The starting design was a minibinder of 84 residues, modelled against a bacterial glycine cleavage system H protein. All structures and binding outcomes described here were computed, not measured.

Target sequence: MEYEGYVFPDDLKYEKNHFWAKMEGDLVVTGATEFISKQAGEITFVDLPEEGDDASQGKPYGSIESGKWVGRIYAVVSGEIVEVNSLLEDEPEKMNESPYGEAWICKIRPSNLEEEMKALMDPNDAFKDFIKEEIRKIEEQKK

Starting binder sequence: GSEIRELALFLAEHEERIDNYEDAEEIVREFFRERGREVRNPRKYVSRALMFLMEDEDVWFWLFLDEGEIIEYMKEKLREFLRQ

Predicted structure:
Amino acid sequence: MEYEGYVFPDDLKYEKNHFWAKMEGDLVVTGATEFISKQAGEITFVDLPEEGDDASQGKPYGSIESGKWVGRIYAVVSGEIVEVNSLLEDEPEKMNESPYGEAWICKIRPSNLEEEMKALMDPNDAFKDFIKEEIRKIEEQKK
Amino acid sequence: GSEIRELALFLAEHEERIDNYEDAEEIVREFFRERGREVRNPRKYVSRALMFLMEDEDVWFWLFLDEGEIIEYMKEKLREFLRQ
Repeated sequence: MEYEGYVFPDDLKYEKNHFWAKMEGDLVVTGATEFISKQAGEITFVDLPEEGDDASQGKPYGSIESGKWVGRIYAVVSGEIVEVNSLLEDEPEKMNESPYGEAWICKIRPSNLEEEMKALMDPNDAFKDFIKEEIRKIEEQKK
Repeated sequence: GSEIRELALFLAEHEERIDNYEDAEEIVREFFRERGREVRNPRKYVSRALMFLMEDEDVWFWLFLDEGEIIEYMKEKLREFLRQ
């Protein structure tokens, strides 16, 4: 799906802080959408979550920085972090180049999968309304 | 935790030295050297200190014009932290 110049793959689910979720076997893979990378410009630093730590849905557990943007990384589901993508420590700009592919952030073994995945947004008309409002907020912030 | 709070205080005591990320990174290195440690990625700790100082502020994101504004924002938060 494409809306307002942003691509949101149809097979992903999204949460309000602009992170995506995808099932990979019994794990949830997560990363930042291109809404983040297009707003941030060239991403220069990522503080990744740690393997073995617990994630809690909607809670921050890392950060992303560029020359003009500072933001937190938010957990899409609760669970144990079982794998992190260390590529992002050396090549954070992969988040600009391949946000839905090479620049995945981590993989989570979910502790409350069925309920928490239902709470995520599908890329439908309501999601477009959400993105429209997010764009409005950013334009207001720039004034 | 408490180490990041101590680091934030140390940075705040030296905020006048900070004009860019490299300046903040050097202060981070000093903090850890006083504790018998060498750090390979001080930039990580600058980021963690900033996230600690931003604690309960708007959790979405911060847009700046450039890196200089990010640095000035961090210095303002460091000054506020000392005044608590």

The binder's third helix lay across the target's strands. Its Arg43, Lys44 and Arg48 formed salt bridges with the acidic target residues Glu65, Glu50 and Asp47, while its Ser47 hydrogen-bonded to target Ser63 and Glu65. The following loop paired its backbone with target Lys68 and Val70 and placed hydrophobic side chains around target Trp69. Each variant carried substitutions in the binder and was compared with the incumbent, the best design up to that point.

## Variant 1

On this prediction, p.Met54Leu with p.Trp62Lys would make binding stronger. Position 54, in helix 3, kept its backbone hydrogen bond to target Arg72, and loop position 62 kept its backbone pairing with target Val70. These unchanged contacts did not explain the gain, and neither substitution was tested alone. Both were carried forward.

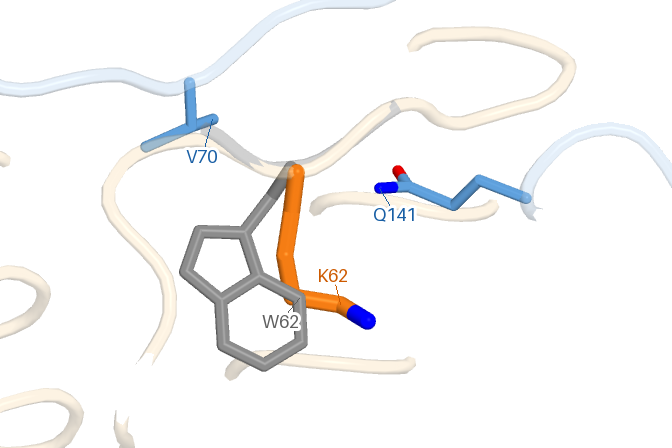
The p.Trp62Lys site near target Val70 and Gln141, with the old side chain in gray, the new one in orange and target residues in blue. Dashes in these pictures mark polar contacts in a single prediction; the discussion ignores those that don't recur across predictions.

## Variant 2

The loop substitution p.Phe64Val was predicted to destabilize binding. Phe64 had paired its backbone with target Lys68 and rested against Lys68 and Val70, whereas valine only grazed Lys68. Binder Leu65 picked up a contact with that lysine, apparently too little to compensate. The incumbent was retained.

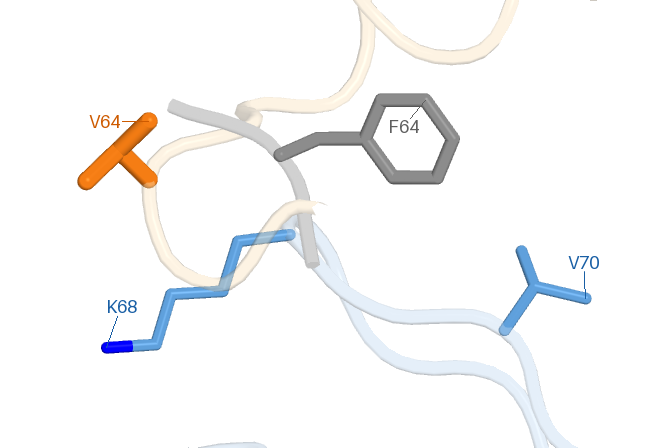
Position 64 in p.Phe64Val, with target Lys68 and Val70.

## Variant 3

The computed outcome of p.Phe61Leu with p.Ile70Val was a loss in target engagement. In the loop, Leu61 traded the ring's contacts with target Trp69 and Ile138 for Lys137 and a backbone hydrogen bond to Gln141. In helix 4, the new valine still met target Lys68 and Val70 and added Trp69. Poorer hydrophobic packing at 61 was a plausible but unisolated cause, and the pair was discarded.

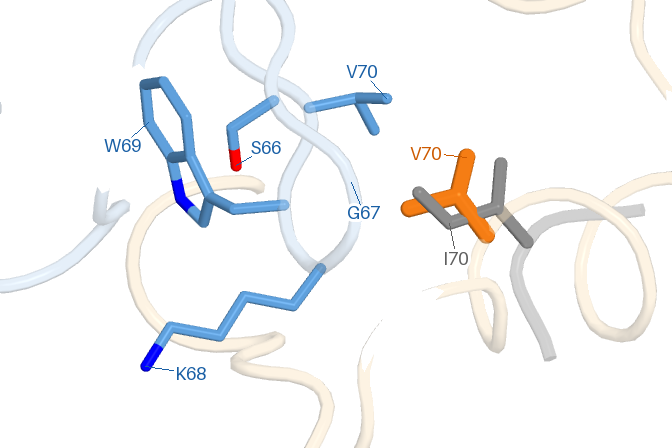
The p.Ile70Val site beside target Ser66 through Val70.

## Variant 4

The prediction for p.Trp60Asn with p.Phe64Gln was weaker binding. Loop residue Trp60 had contacted target Asn17, His18, Ile36, Trp69 and Tyr74; asparagine instead met Gly71 and hydrogen-bonded to the Arg72 backbone. Gln64 lost the backbone pairing with target Lys68, and binder Leu63 left target Trp69 and Lys142. The change at 64 echoed variant 2, although either substitution could have contributed. Neither was kept.

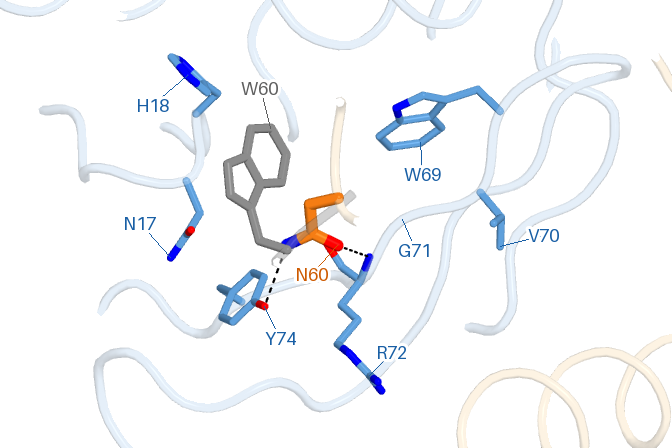
A view of p.Trp60Asn among target Asn17, His18, Trp69, Val70, Gly71, Arg72 and Tyr74.

## Variant 5

For p.Lys44Arg with p.Leu63Phe, the computed verdict was stabilizing. In helix 3, Arg44 preserved the salt bridge to target Glu50, added one to Asp47 and hydrogen-bonded to the Leu48 backbone, as suits a guanidinium group with several donors. In the loop, Phe63 lost a backbone bond to target Gln141 but extended the packing from Trp69 and Lys142 to Gln39 and Ile138. Either could have supplied the gain, and both entered the incumbent.

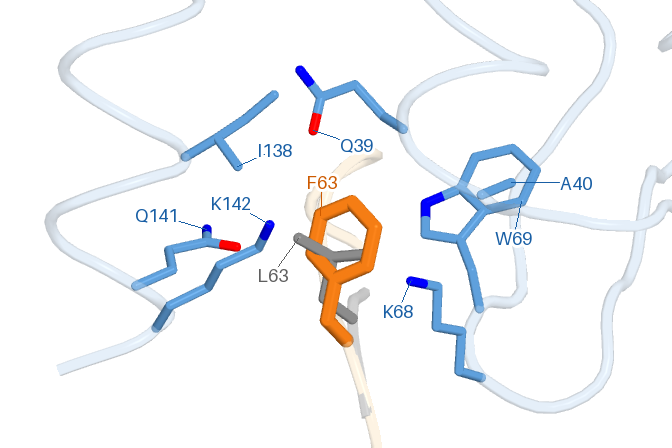
The p.Leu63Phe site with target Gln39, Ala40, Lys68, Trp69, Ile138, Gln141 and Lys142.

## Variant 6

The modelled result of p.Trp60Lys was improved engagement of the target. Tryptophan had lain against target His18 and hydrogen-bonded to Glu134; lysine only brushed Asn17, Trp69 and Glu134. Elsewhere, binder Asp56 gained a salt bridge to target Arg72, and binder Val59 gained a backbone bond to target Trp69 and contact with Val70. Although binder Phe63 left target Ile138 and Lys142, the loop may have settled more favorably overall. Lys60 was carried forward.

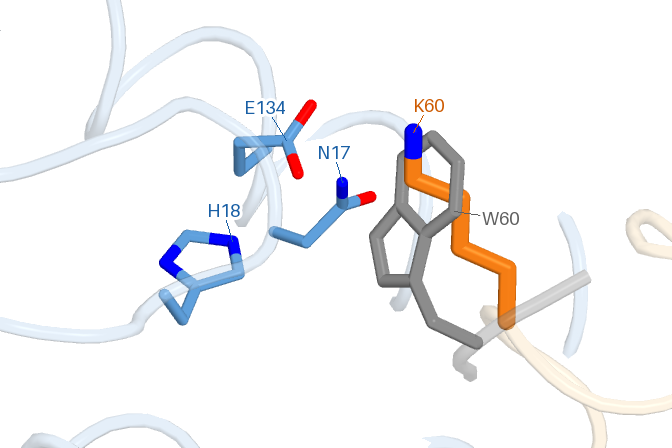
Position 60 in p.Trp60Lys, with target Asn17, His18 and Glu134.

## Variant 7

As modelled, p.Leu54Glu would weaken binding. Glutamate replaced a backbone hydrogen bond to target Arg72 with a salt bridge. However, binder Ser47 lost its bond to target Ser63, and binder Met51 left target Ser63 and Val70. The charge pair, along with other new contacts, seemingly came at the expense of the seating of helix 3. Leu54 stayed.

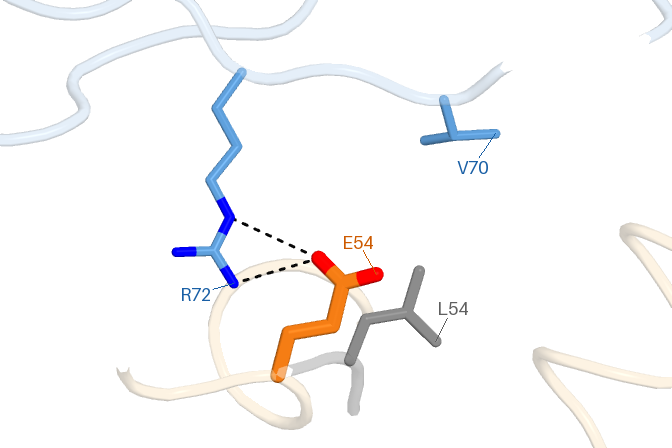
The p.Leu54Glu site near target Val70 and Arg72.

## Variant 8

Together, p.Arg43Ser and p.Ile70Thr were predicted to be strongly destabilizing. Arg43, in helix 3, had lain on target Phe45 and formed a salt bridge with Glu65, while Ile70 had covered target Lys68 and Val70. The variant could not be placed reliably, so its contacts were unknown. Removing the charge, the hydrophobic cover or both may have been responsible. The incumbent stood.

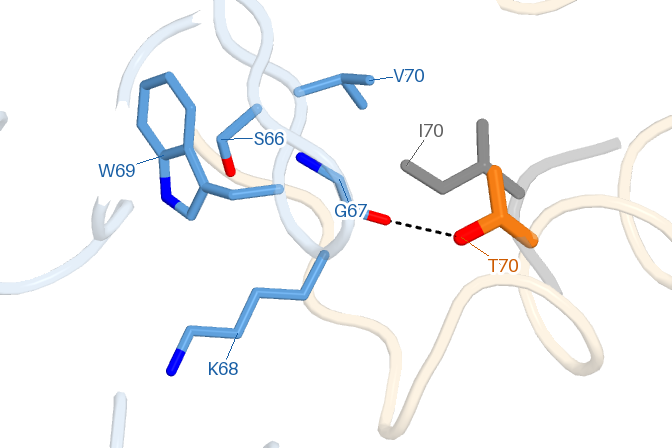
A view of p.Ile70Thr with target Ser66, Gly67, Lys68, Trp69 and Val70.

## Variant 9

The predicted effect of p.Lys62Leu on engagement was a loss. Lys62 had by then only marginal contact with target Lys68 and Trp69, and leucine restored backbone pairing with Val70. Binder Asp56 and Val59, however, lost the polar contacts gained in variant 6, and binder Met51 left target Val70. This suggested a less favorable loop arrangement, despite added packing by binder Phe61 and Phe63. Lysine was retained.

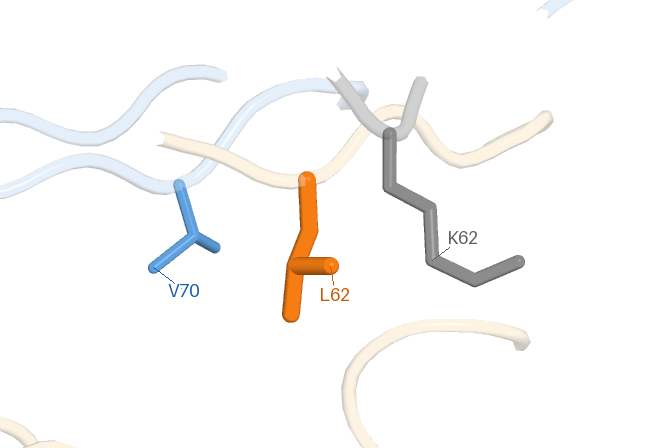
The p.Lys62Leu site beside target Val70.

## Variant 10

On this prediction, p.Tyr21Thr with p.Phe64Trp would make binding much weaker. Tyr21, in helix 2, had only skimmed target Glu65, and threonine made no persistent contact. Trp64 kept the backbone pairing with target Lys68 but moved its packing to Trp69 and Val70, while binder Asp56 and Val59 lost their bonds to target Arg72 and Trp69. The larger ring may have displaced the loop, though a role for position 21 could not be excluded. Both were dropped.

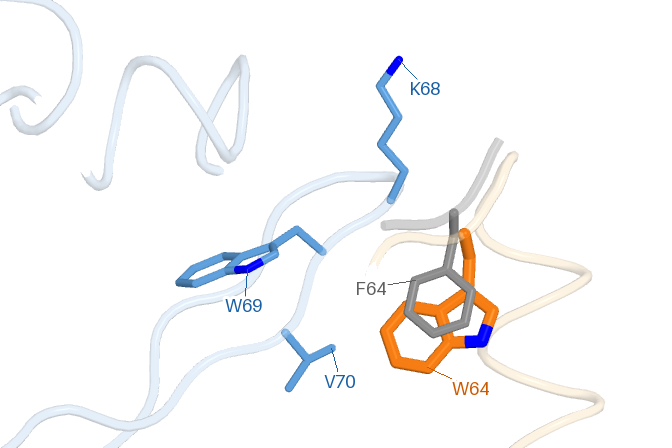
Position 64 in p.Phe64Trp, with target Lys68, Trp69 and Val70.

## Variant 11

The computed verdict on p.Phe61Glu was destabilizing. Phe61 had rested on the target helix bearing Glu134, Lys137, Ile138 and Gln141. Glutamate left that surface and hydrogen-bonded to target Trp69. Binder Lys60 and Lys62 gained backbone pairing, but binder Leu54, Asp56 and Val59 lost polar contacts. A carboxylate was probably a poor replacement for a ring covering nonpolar atoms, and Phe61 remained.

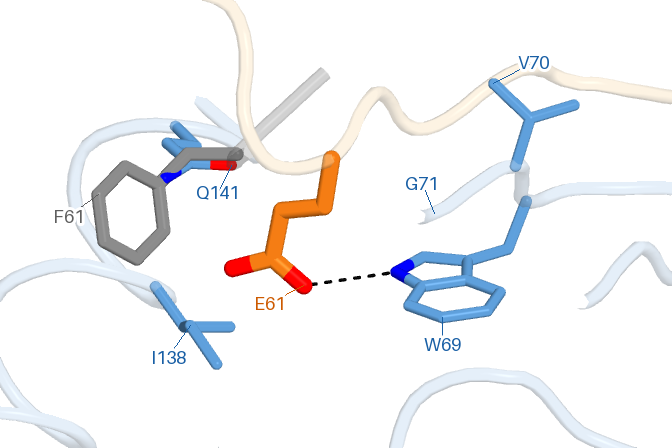
The p.Phe61Glu site with target Trp69, Val70, Gly71, Ile138 and Gln141, the old binder overlaid on the new pose.

## Variant 12

The modelled outcome of p.Arg43Pro with p.Arg48Asp was a large loss in engagement, with no dependable binding pose. These helix 3 arginines had formed salt bridges with target Glu65 and with Asp47 and Glu50, respectively. Proline can disturb a helix, and aspartate would face like charges, but the two effects could not be separated. The pair was rejected.

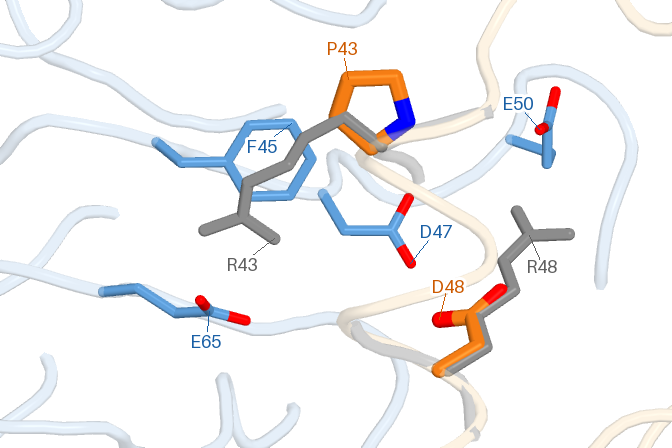
The p.Arg48Asp and p.Arg43Pro variant overlaid on the earlier design's pose, with target Phe45, Asp47, Glu50 and Glu65.

## Variant 13

Combining p.Phe61Lys with p.Phe64His would, by prediction, weaken binding greatly. Lys61 gave up the packing on the target helix and only grazed Gln141. His64 kept its backbone pairing with target Lys68, but its packing shifted to Lys142, and binder Val59 lost its hold on target Trp69 and Val70. Making both sites more polar probably loosened the loop. The incumbent was unchanged.

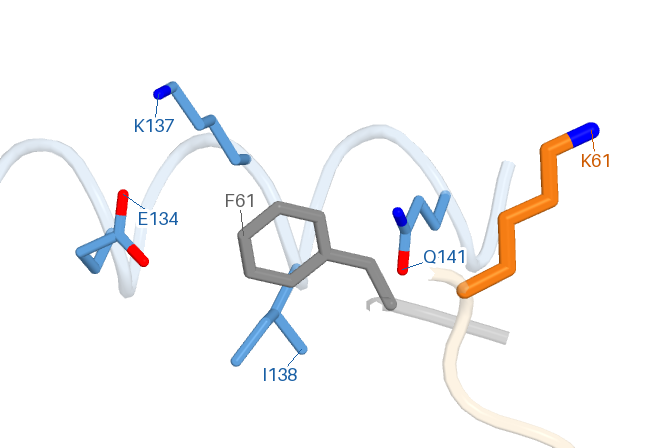
A view of p.Phe61Lys with target Glu134, Lys137, Ile138 and Gln141.

## Variant 14

The pair p.Arg43Val and p.Ser47Leu was computed to be strongly destabilizing, and its placement was uncertain. Both original helix 3 residues had contacted target Phe45 and Glu65, with Ser47 also hydrogen-bonding to Ser63. Aliphatic side chains cannot supply those polar interactions, and leucine may also have been too bulky. Neither was adopted.

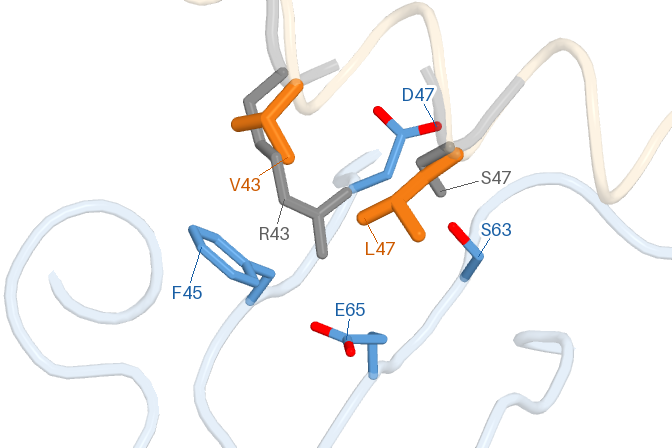
The p.Ser47Leu and p.Arg43Val sites with target Phe45, Asp47, Ser63 and Glu65.

## Variant 15

The predicted outcome of p.Lys62Arg was essentially no change in engagement. Arginine, like lysine, lay at the fringe of target Lys68 and Trp69. Together with variant 9, this suggested that either long, basic side chain suited this loop position better than leucine. Lys62 was kept.

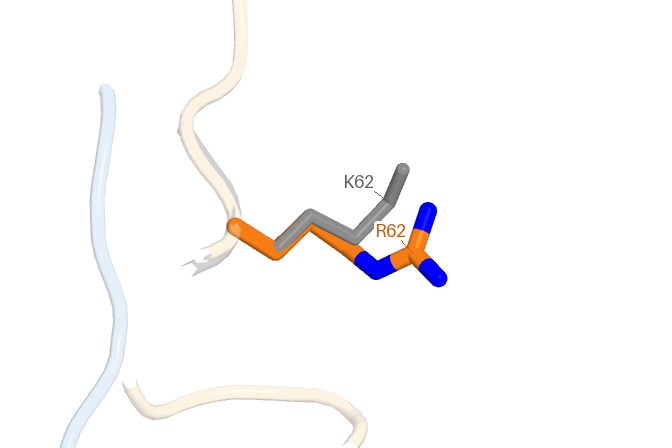
The p.Lys62Arg site, with no target residue near enough to be drawn.

## Variant 16

On this prediction, p.Val59Leu would strengthen binding. This loop position kept its backbone bond to target Trp69 and extended its packing from Val70 to Gly71 and Arg72, presumably through leucine's longer reach. Binder Asp56 lost its salt bridge to target Arg72, but binder Glu57 gained a backbone bond there, and binder Phe63 regained target Ile138. The variant became the incumbent.

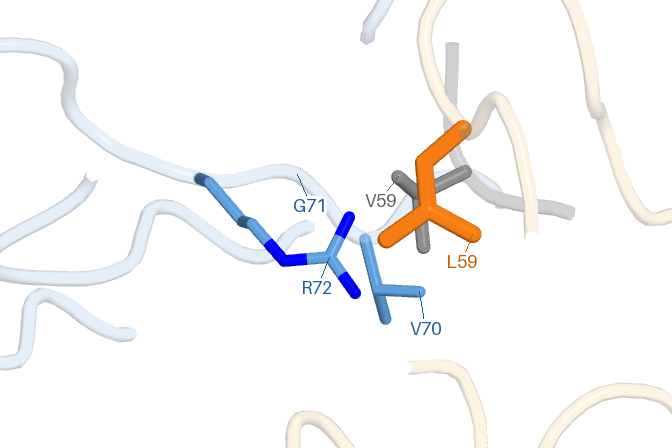
Position 59 in p.Val59Leu, with target Val70, Gly71 and Arg72.

## Variant 17

The verdict predicted for p.Met51Ser was destabilizing. Met51, in helix 3, had spanned target Ser63, Val70 and Arg72. Serine kept the backbone bond to Arg72 and added a further hydrogen bond, but lost the packing, and binder Leu59 left target Gly71. The polar gain apparently did not repay the lost nonpolar cover, so Met51 stayed.

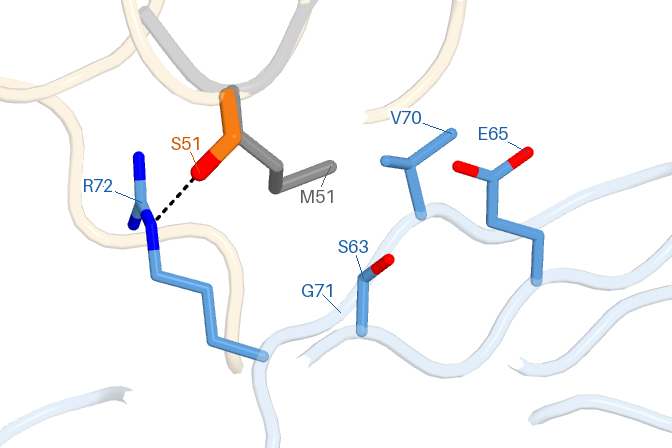
The p.Met51Ser site with target Ser63, Glu65, Val70, Gly71 and Arg72.

## Variant 18

The computed outcome of p.Met51Ser with p.Arg83Ala was a loss in engagement. Position 83, in helix 4, made no lasting target contact with either side chain. Ser51 reproduced the changes seen in variant 17, making it the likely cause. The pair was not adopted.

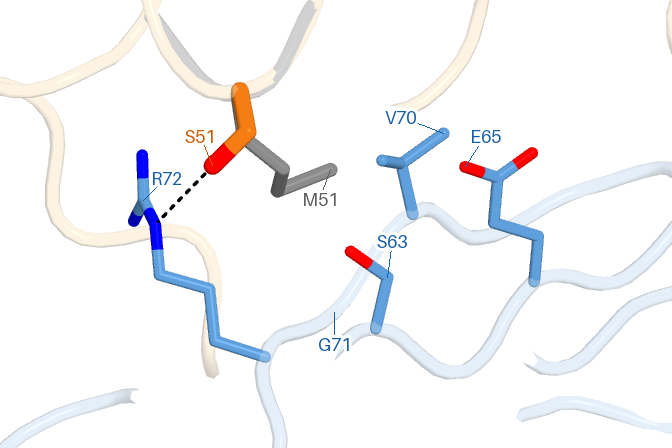
A view of p.Met51Ser in this variant, with target Ser63, Glu65, Val70, Gly71 and Arg72.

## Final design and target preferences

The best design overall was variant 16, carrying p.Lys44Arg, p.Met54Leu, p.Val59Leu, p.Trp60Lys, p.Trp62Lys and p.Leu63Phe. It was predicted to bind far better than the starting design, with a confidently modelled interface.

Final binder sequence: GSEIRELALFLAEHEERIDNYEDAEEIVREFFRERGREVRNPRRYVSRALMFLLEDEDLKFKFFLDEGEIIEYMKEKLREFLRQ

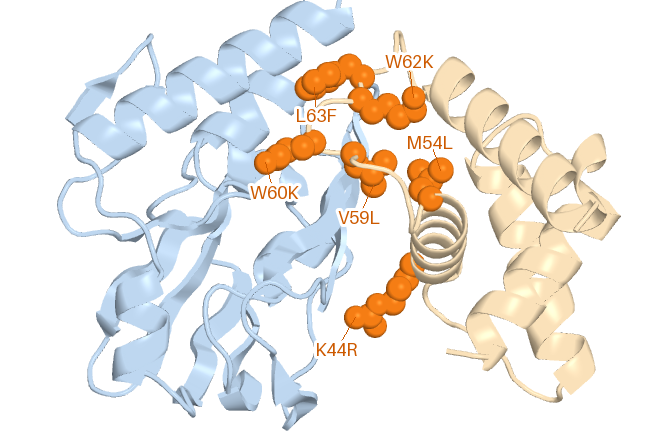
The complete final complex, with the target in pale blue, the binder in pale orange and side chains differing from the start as orange spheres.

Opposite target Asp47, Glu50 and Glu65, the predictions favored arginines at binder positions 43, 44 and 48, with a small hydrogen-bonding serine at 47. Every variant lacking Arg43 lost a reliable pose, although each carried a second substitution. Over target Val70 through Arg72, they favored nonpolar reach from binder Met51 and Leu59, with leucine over glutamate at 54.

In the binder loop, the predictions favored phenylalanine at 61 against the target's Ile138 helix, at 63 beside target Trp69, and at 64 along target Lys68, which binder Ile70 also covered. The support for Phe63 and Ile70 came only from paired substitutions. Not every loop position needed a ring: lysine was favored at 60, where it finally formed a salt bridge with target Glu134, and lysine or arginine served at 62. The predictions argued against stripping positive charge from helix 3, replacing Phe61 or Phe64, and trading established packing for a single new hydrogen bond or salt bridge.